A glutamate on a helix marked this site on the target, a DUF503 domain-containing protein from Hahella. Beside it lay a hydrophobic patch and a stretch of strand with backbone groups open to hydrogen bonding. The binder was a nanobody. All structures and binding effects described here were computed, not measured.

Target sequence: MHGFVVRIEFQLQGCASLKEKRQRTSGVREKLGRQPHLAIIESGQADALQTGEWTIILLAPNRATADKHLSQLEQTLAQNLDARITVFEQEPL

Starting nanobody: QVQLVESGGGLVQAGGSLRLSCAASGSNLSVYGVGWYRQAPGKQRELVAAISSSGSTDYADSVKGRFTISRGNAKNTVYLQMNSLSVEDTAVYYCAALLGGSISDLPSGSNVTYWGQGTQVTVSS

The predicted pose of the binder on its target:
Amino acid sequence: MHGFVVRIEFQLQGCASLKEKRQRTSGVREKLGRQPHLAIIESGQADALQTGEWTIILLAPNRATADKHLSQLEQTLAQNLDARITVFEQEPL
Amino acid sequence: QVQLVESGGGLVQAGGSLRLSCAASGSNLSVYGVGWYRQAPGKQRELVAAISSSGSTDYADSVKGRFTISRGNAKNTVYLQMNSLSVEDTAVYYCAALLGGSISDLPSGSNVTYWGQGTQVTVSS
């Protein structure tokens, strides 16, 4: 078994309300959370308007699949999250 | 861990050329916006060139027409071709990668996802 703990911090330029923050972020978090190899939570900064923090557990049966899942995570964030990713920390399980 | 490693720096005569490379390990650099920065002794670090994940580029006025940023996606690498170098181009050059956002966000430099360690470029007269 292989996996990562991934901690993500991001900045939401111009975000003026928690409603706007949900509109910009929750769809991506929900899309990621539907993946069977991935668990995601909002792990901090819930009340901050212009920042957020997610923690992800990512699992795979082998190293090559774990690396592929990590690449797919990066691509999903780059394509779908309307924010600057300021921290992307990954640690092996 | 993701690492950015710069290479290709060195000593070059004025009027000469160098090509810098920024190679990534542990991450797919093609989904990142990438910037090249430089810092001369006693000066603030400045963005000199940026390339988006879609290939759009931007340059500082001081290097337009002389420097070209490009991607080698097959090698997970971003390049800075530096032509017509002058002593004023002497600096440590750093690459930086930003996940999310726009390359227009790079001039601040404070919110990039990863920084490289830097490579020295020295231009002699």

Numbering is sequential along each chain and follows no antibody scheme. At the start, the binder's CDR1 met that glutamate, E74, while CDR3 ran along the target from A83 to F88.

## Round 1: L98I/G101I

Binder L98 rested against target R84, and G101 shared a backbone hydrogen bond with target A83. Replacing both with isoleucine was expected to reduce affinity, so the starting design remained the running best. The variant could not be placed reliably. Isoleucine branches close to the backbone and may have distorted the loop at either position.

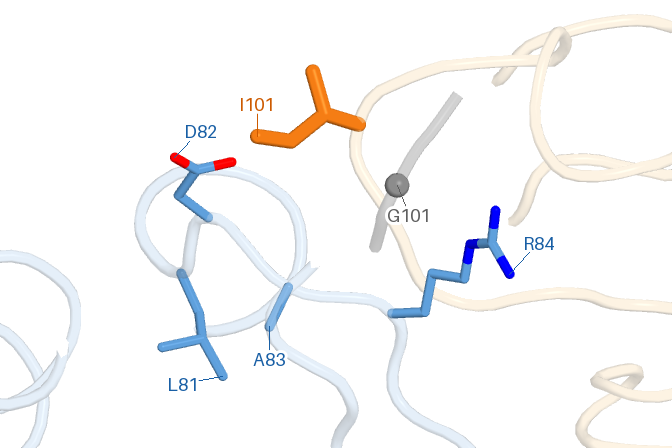
G101I overlaid on the earlier pose near target A83 and R84, with the old residue gray, the new one orange and target residues blue. Throughout, dashed lines are the polar contacts of just the one model drawn; a bond that most other predictions lack is treated as absent in the text.

## Round 2: D105N/N111Q

Binder D105 formed a salt bridge with target R84, while N111 hydrogen-bonded to target Q11 and touched T86. Predicted binding was weaker, and the pair was dropped. No dependable pose emerged. Losing the aspartate's charge or lengthening the amide could each have been responsible.

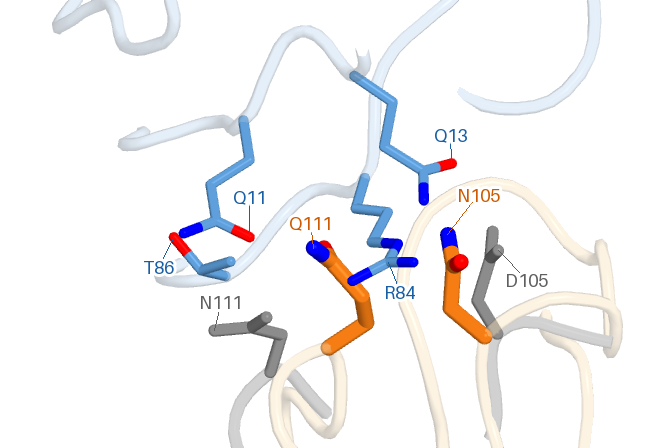
D105N/N111Q overlaid on the earlier pose near target Q11, R84 and T86.

## Round 3: S27Y/T113W

Two small binder residues became aromatic: S27, which hydrogen-bonded to target E74, and T113, which bonded to the backbone of target I85. The variant came out behind in the prediction. Its placement was uncertain, but the rings may have been too bulky for these short-range polar contacts.

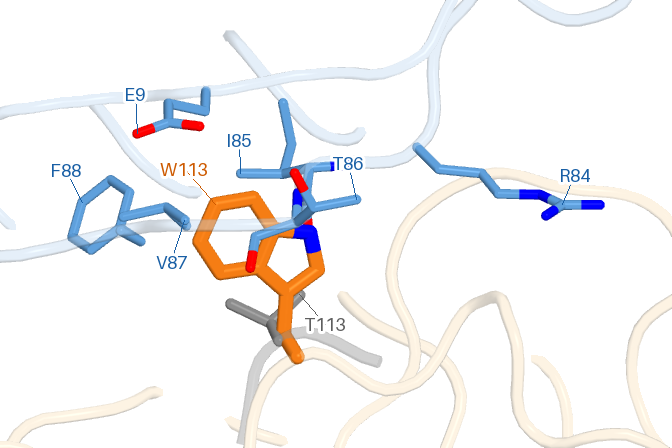
T113W overlaid on the earlier pose near target I85, T86 and F88.

## Round 4: S27R

Binder S27, the partner of target E74, was now replaced alone. Arginine was expected to enhance affinity, and this design became the running best. R27 formed a salt bridge with E74, lay against it and target L70, and hydrogen-bonded to target Q90. A flexible, positively charged side chain probably suited the acid while reaching neighbors that serine could not.

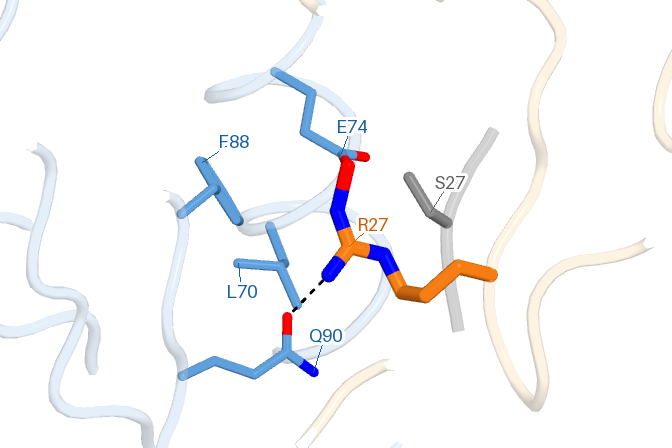
S27R with target L70, E74 and Q90.

## Round 5: G26N/G33D

Neither binder glycine had a lasting contact with the target. The pair came out behind the S27R design in the prediction and was discarded. N26 only grazed target Q90 and D33 found no steady partner, although binder N111 gained contact with target R84. These contacts did not explain the decline.

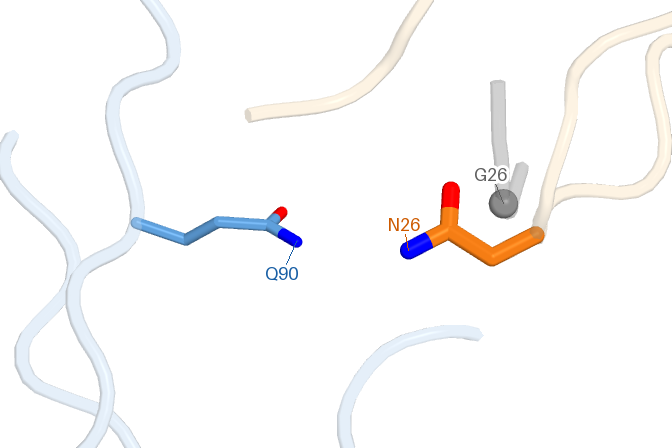
G26N with target Q90.

## Round 6: L99F

Binder L99 nestled among target E74, A78, I85 and F88, and its backbone paired with that of I85. With phenylalanine, predicted binding was far weaker. No reliable pose was found. The rigid ring may not have fitted this hollow without pulling the backbones apart.

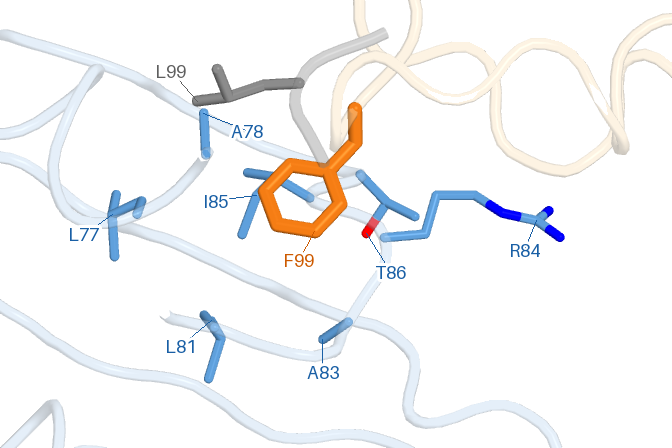
L99F overlaid on the earlier pose near target L77, A78 and I85.

## Round 7: G26N/R27N

Binder G26 had no steady partner, whereas R27 held the salt bridge to target E74 and contacted L70 and Q90. The two asparagines came out ahead in the prediction and were carried forward. N27 made no lasting contact, but binder N26 and N28 both hydrogen-bonded to E74. N28 also met target S71, and binder Q1 bonded to the backbone of target F88. The loop seemed to have settled differently, trading a salt bridge for several neutral bonds. Neither replacement could be credited alone.

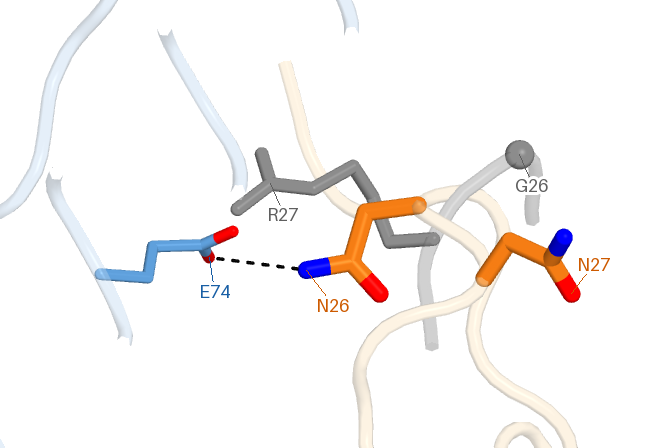
G26N/R27N near target E74, with the old binder overlaid on the new pose.

## Round 8: Y32W/N111G

Binder Y32 lay against target E74 and hydrogen-bonded to it, while N111 engaged target Q11 and T86. The pair was expected to reduce affinity sharply, leaving the running best unchanged. The pose was unresolved. Tryptophan lacks tyrosine's hydroxyl and may have disrupted bonding to E74, although its effect was not isolated.

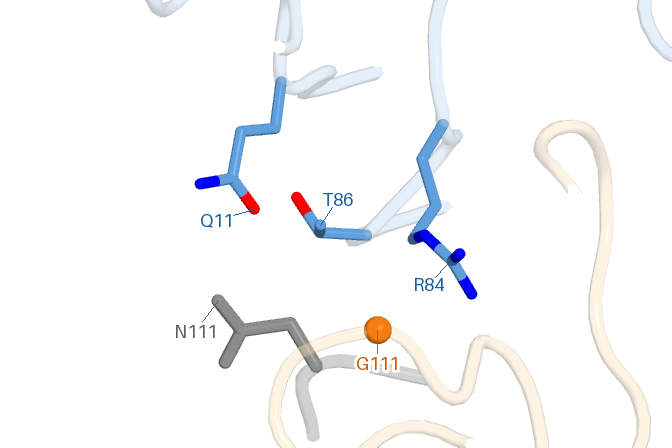
N111G with target Q11, R84 and T86.

## Round 9: N28I

Binder N28 touched target S71 and hydrogen-bonded to E74. Isoleucine came out far behind in the prediction. There was no trustworthy pose, but a hydrocarbon side chain cannot donate a hydrogen bond, which probably made it a poor neighbor for the acid.

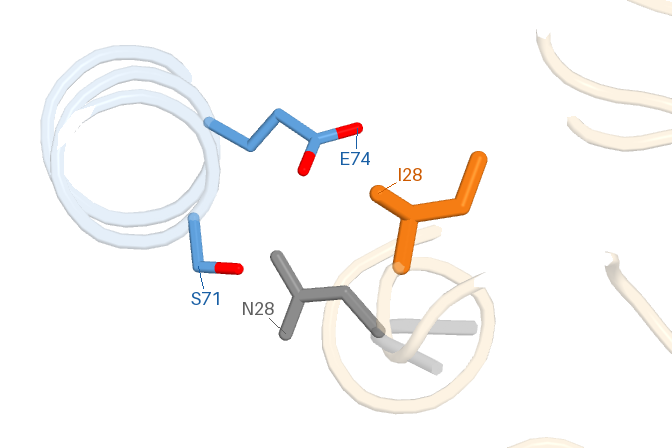
N28I overlaid on the earlier pose near target S71 and E74.

## Round 10: S108D/N111G

Binder S108 had no regular target contact, and N111 bonded to target Q11 while resting on it and T86. Predicted binding was stronger, and both replacements joined the running best. D108 still lacked a partner, and G111 only brushed target I85 and T86. Binder L106 took over from D105 in packing against target R84. Binder V31 lost contact with target E74, and G101 lost its backbone bond to target A83.

The contacts alone did not explain the gain. Glycine may have let CDR3 relax, or the added negative charge may have favored R84 at a distance.

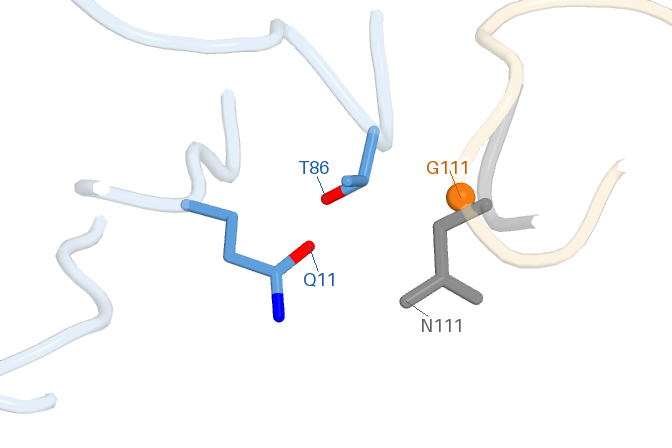
N111G with target Q11 and T86.

## Round 11: Y114N

Binder Y114 hydrogen-bonded to the backbone of target F88. Shortening it to asparagine was expected to reduce affinity greatly. The variant had no convincing placement. Asparagine can also form hydrogen bonds, but it probably lacked the reach for this one.

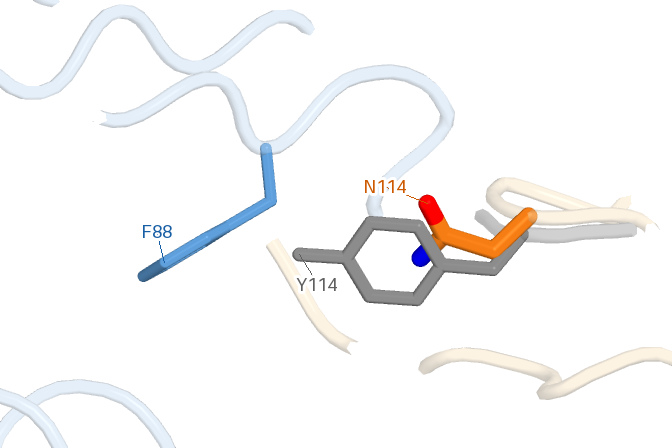
Y114N overlaid on the earlier pose near target F88.

## Round 12: L98I/L99K

Binder L98 leaned on target R84, and L99 sat among target E74, L77, A78 and I85. In the prediction, this pair fell far behind the running best. No clear pose remained. Burying lysine's charge in a largely hydrophobic hollow was a plausible cost, even with E74 nearby, though L98I may have contributed.

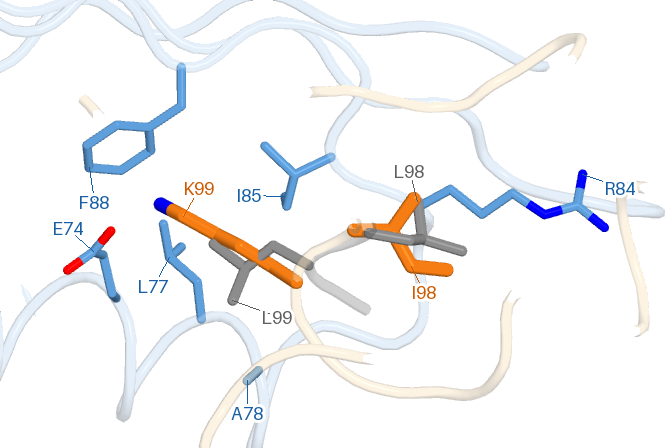
L98I/L99K overlaid on the earlier pose near target L77, A78, R84 and I85.

## Round 13: N28F

Binder N28 still hydrogen-bonded to target E74. Phenylalanine made predicted binding much weaker. Its contacts could not be established, but like isoleucine it removed the amide, suggesting that this position needed a small polar donor.

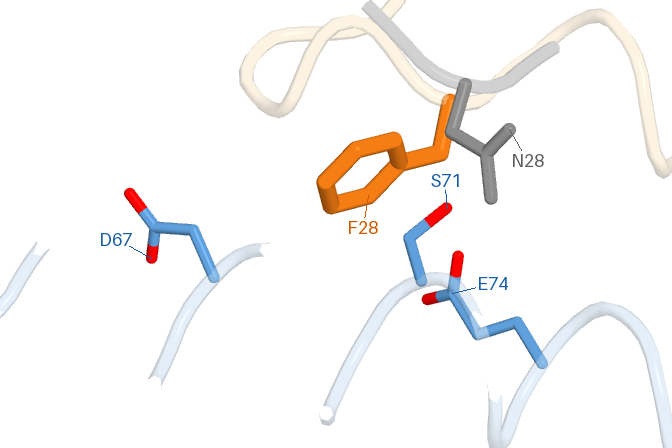
N28F with target D67, S71 and E74.

## Round 14: V31T/T113F

Binder V31 touched target Q75, while T113 lay against target I85 and bonded to its backbone. A large reduction in affinity was expected from the pair. The pose was again uncertain. As in round 3, a ring at 113 may have crowded the strand, but both variants carried a second replacement that could share the blame.

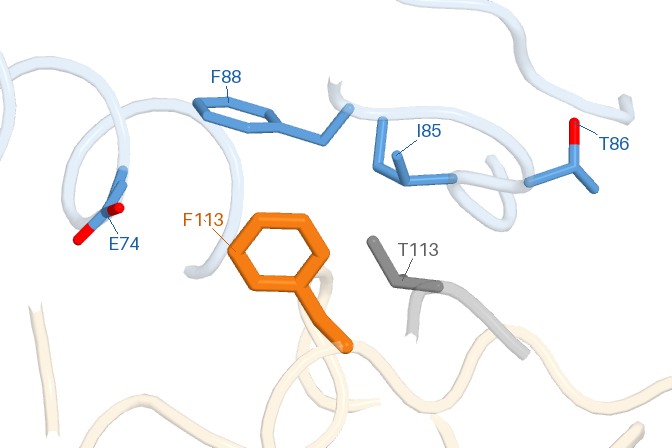
T113F with target I85, T86 and F88.

## Round 15: L99M

Binder L99 filled the space between target E74, L77, A78 and I85, keeping its backbone bond to I85. Methionine came out far behind in the prediction and gave no reliable pose. Since it too is hydrophobic and similar in size, leucine's compact, branched shape probably mattered, which would also fit the phenylalanine and lysine results.

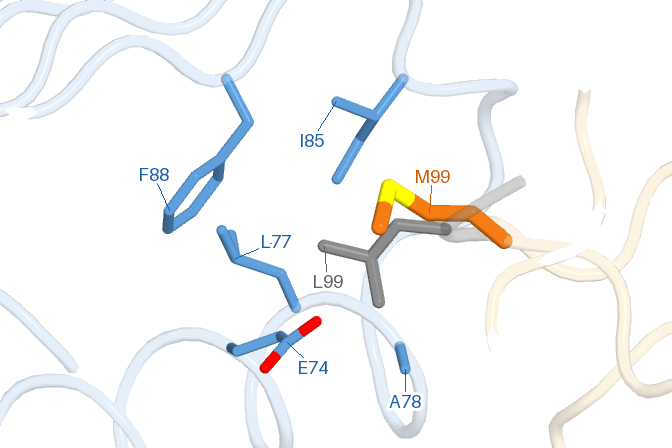
L99M with target E74, L77, A78 and I85.

## Round 16: L98W

Binder L98 packed against target R84. With tryptophan there, predicted binding was far weaker. W98 only skimmed R84, although binder S102 gained a backbone hydrogen bond to that arginine. The large ring apparently could not reproduce leucine's close fit.

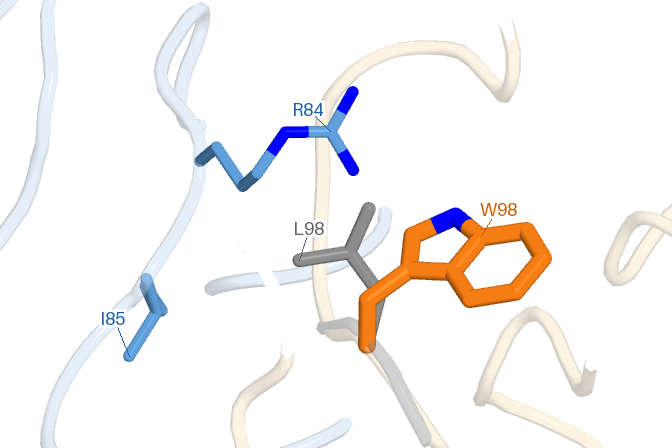
L98W with target R84 and I85.

## Round 17: N26D/G100L

Binder N26 hydrogen-bonded to target E74, and G100 lightly touched target A83 and R84. The pair was expected to reduce affinity substantially and was not kept. No pose was dependable. Aspartate may have repelled E74, or leucine may have crowded a spot suited to glycine.

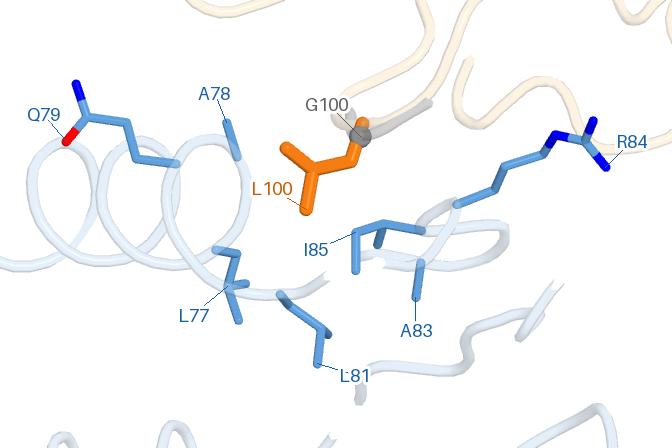
G100L overlaid on the earlier pose near target A78, L81, A83 and R84.

## The final design

The overall best was the round 10 design, carrying G26N/S27N/S108D/N111G relative to the start. Its predicted binding was far stronger than the starting nanobody's, and its interface was modelled with moderate confidence.

Final nanobody: QVQLVESGGGLVQAGGSLRLSCAASNNNLSVYGVGWYRQAPGKQRELVAAISSSGSTDYADSVKGRFTISRGNAKNTVYLQMNSLSVEDTAVYYCAALLGGSISDLPDGSGVTYWGQGTQVTVSS

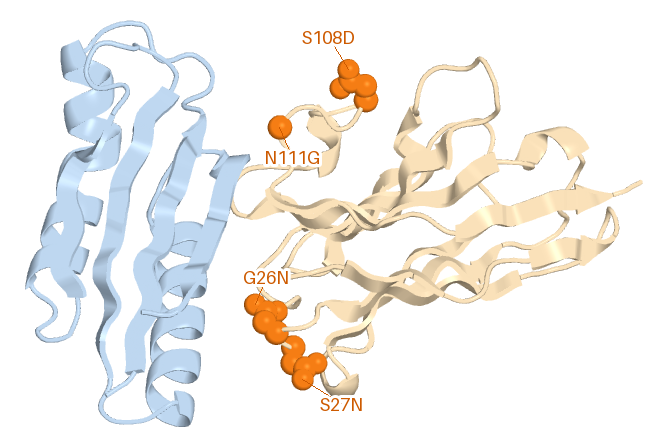
The final complex, with the target pale blue, the binder pale orange and side chains that differ from the start as orange spheres.

## What the target wanted

The predictions favored surrounding target E74 with hydrogen-bond donors, supplied by binder N26, N28 and Y32. Arginine at 27 helped, but the arrangement with neutral amides did better. In CDR3 they favored leucine at 99, between the target's helix and strand, and leucine at 98, which joined L106 against target R84. Binder T113 and Y114 offered hydroxyl side chains of different lengths and bonded to the target backbone at I85 and F88, with binder Q1 adding bonds at F88 and Q90. Binder D108 and G111 were favored as a pair despite little direct contact.

The predictions argued most clearly against hydrophobic residues at binder position 28, tryptophan at 98, phenylalanine or even methionine at 99, and a short amide at 114. Aromatic residues at 113, tryptophan at 32, an acid at 26 and bulk at glycines 100 and 101 also looked worth avoiding, though that evidence came only from paired replacements.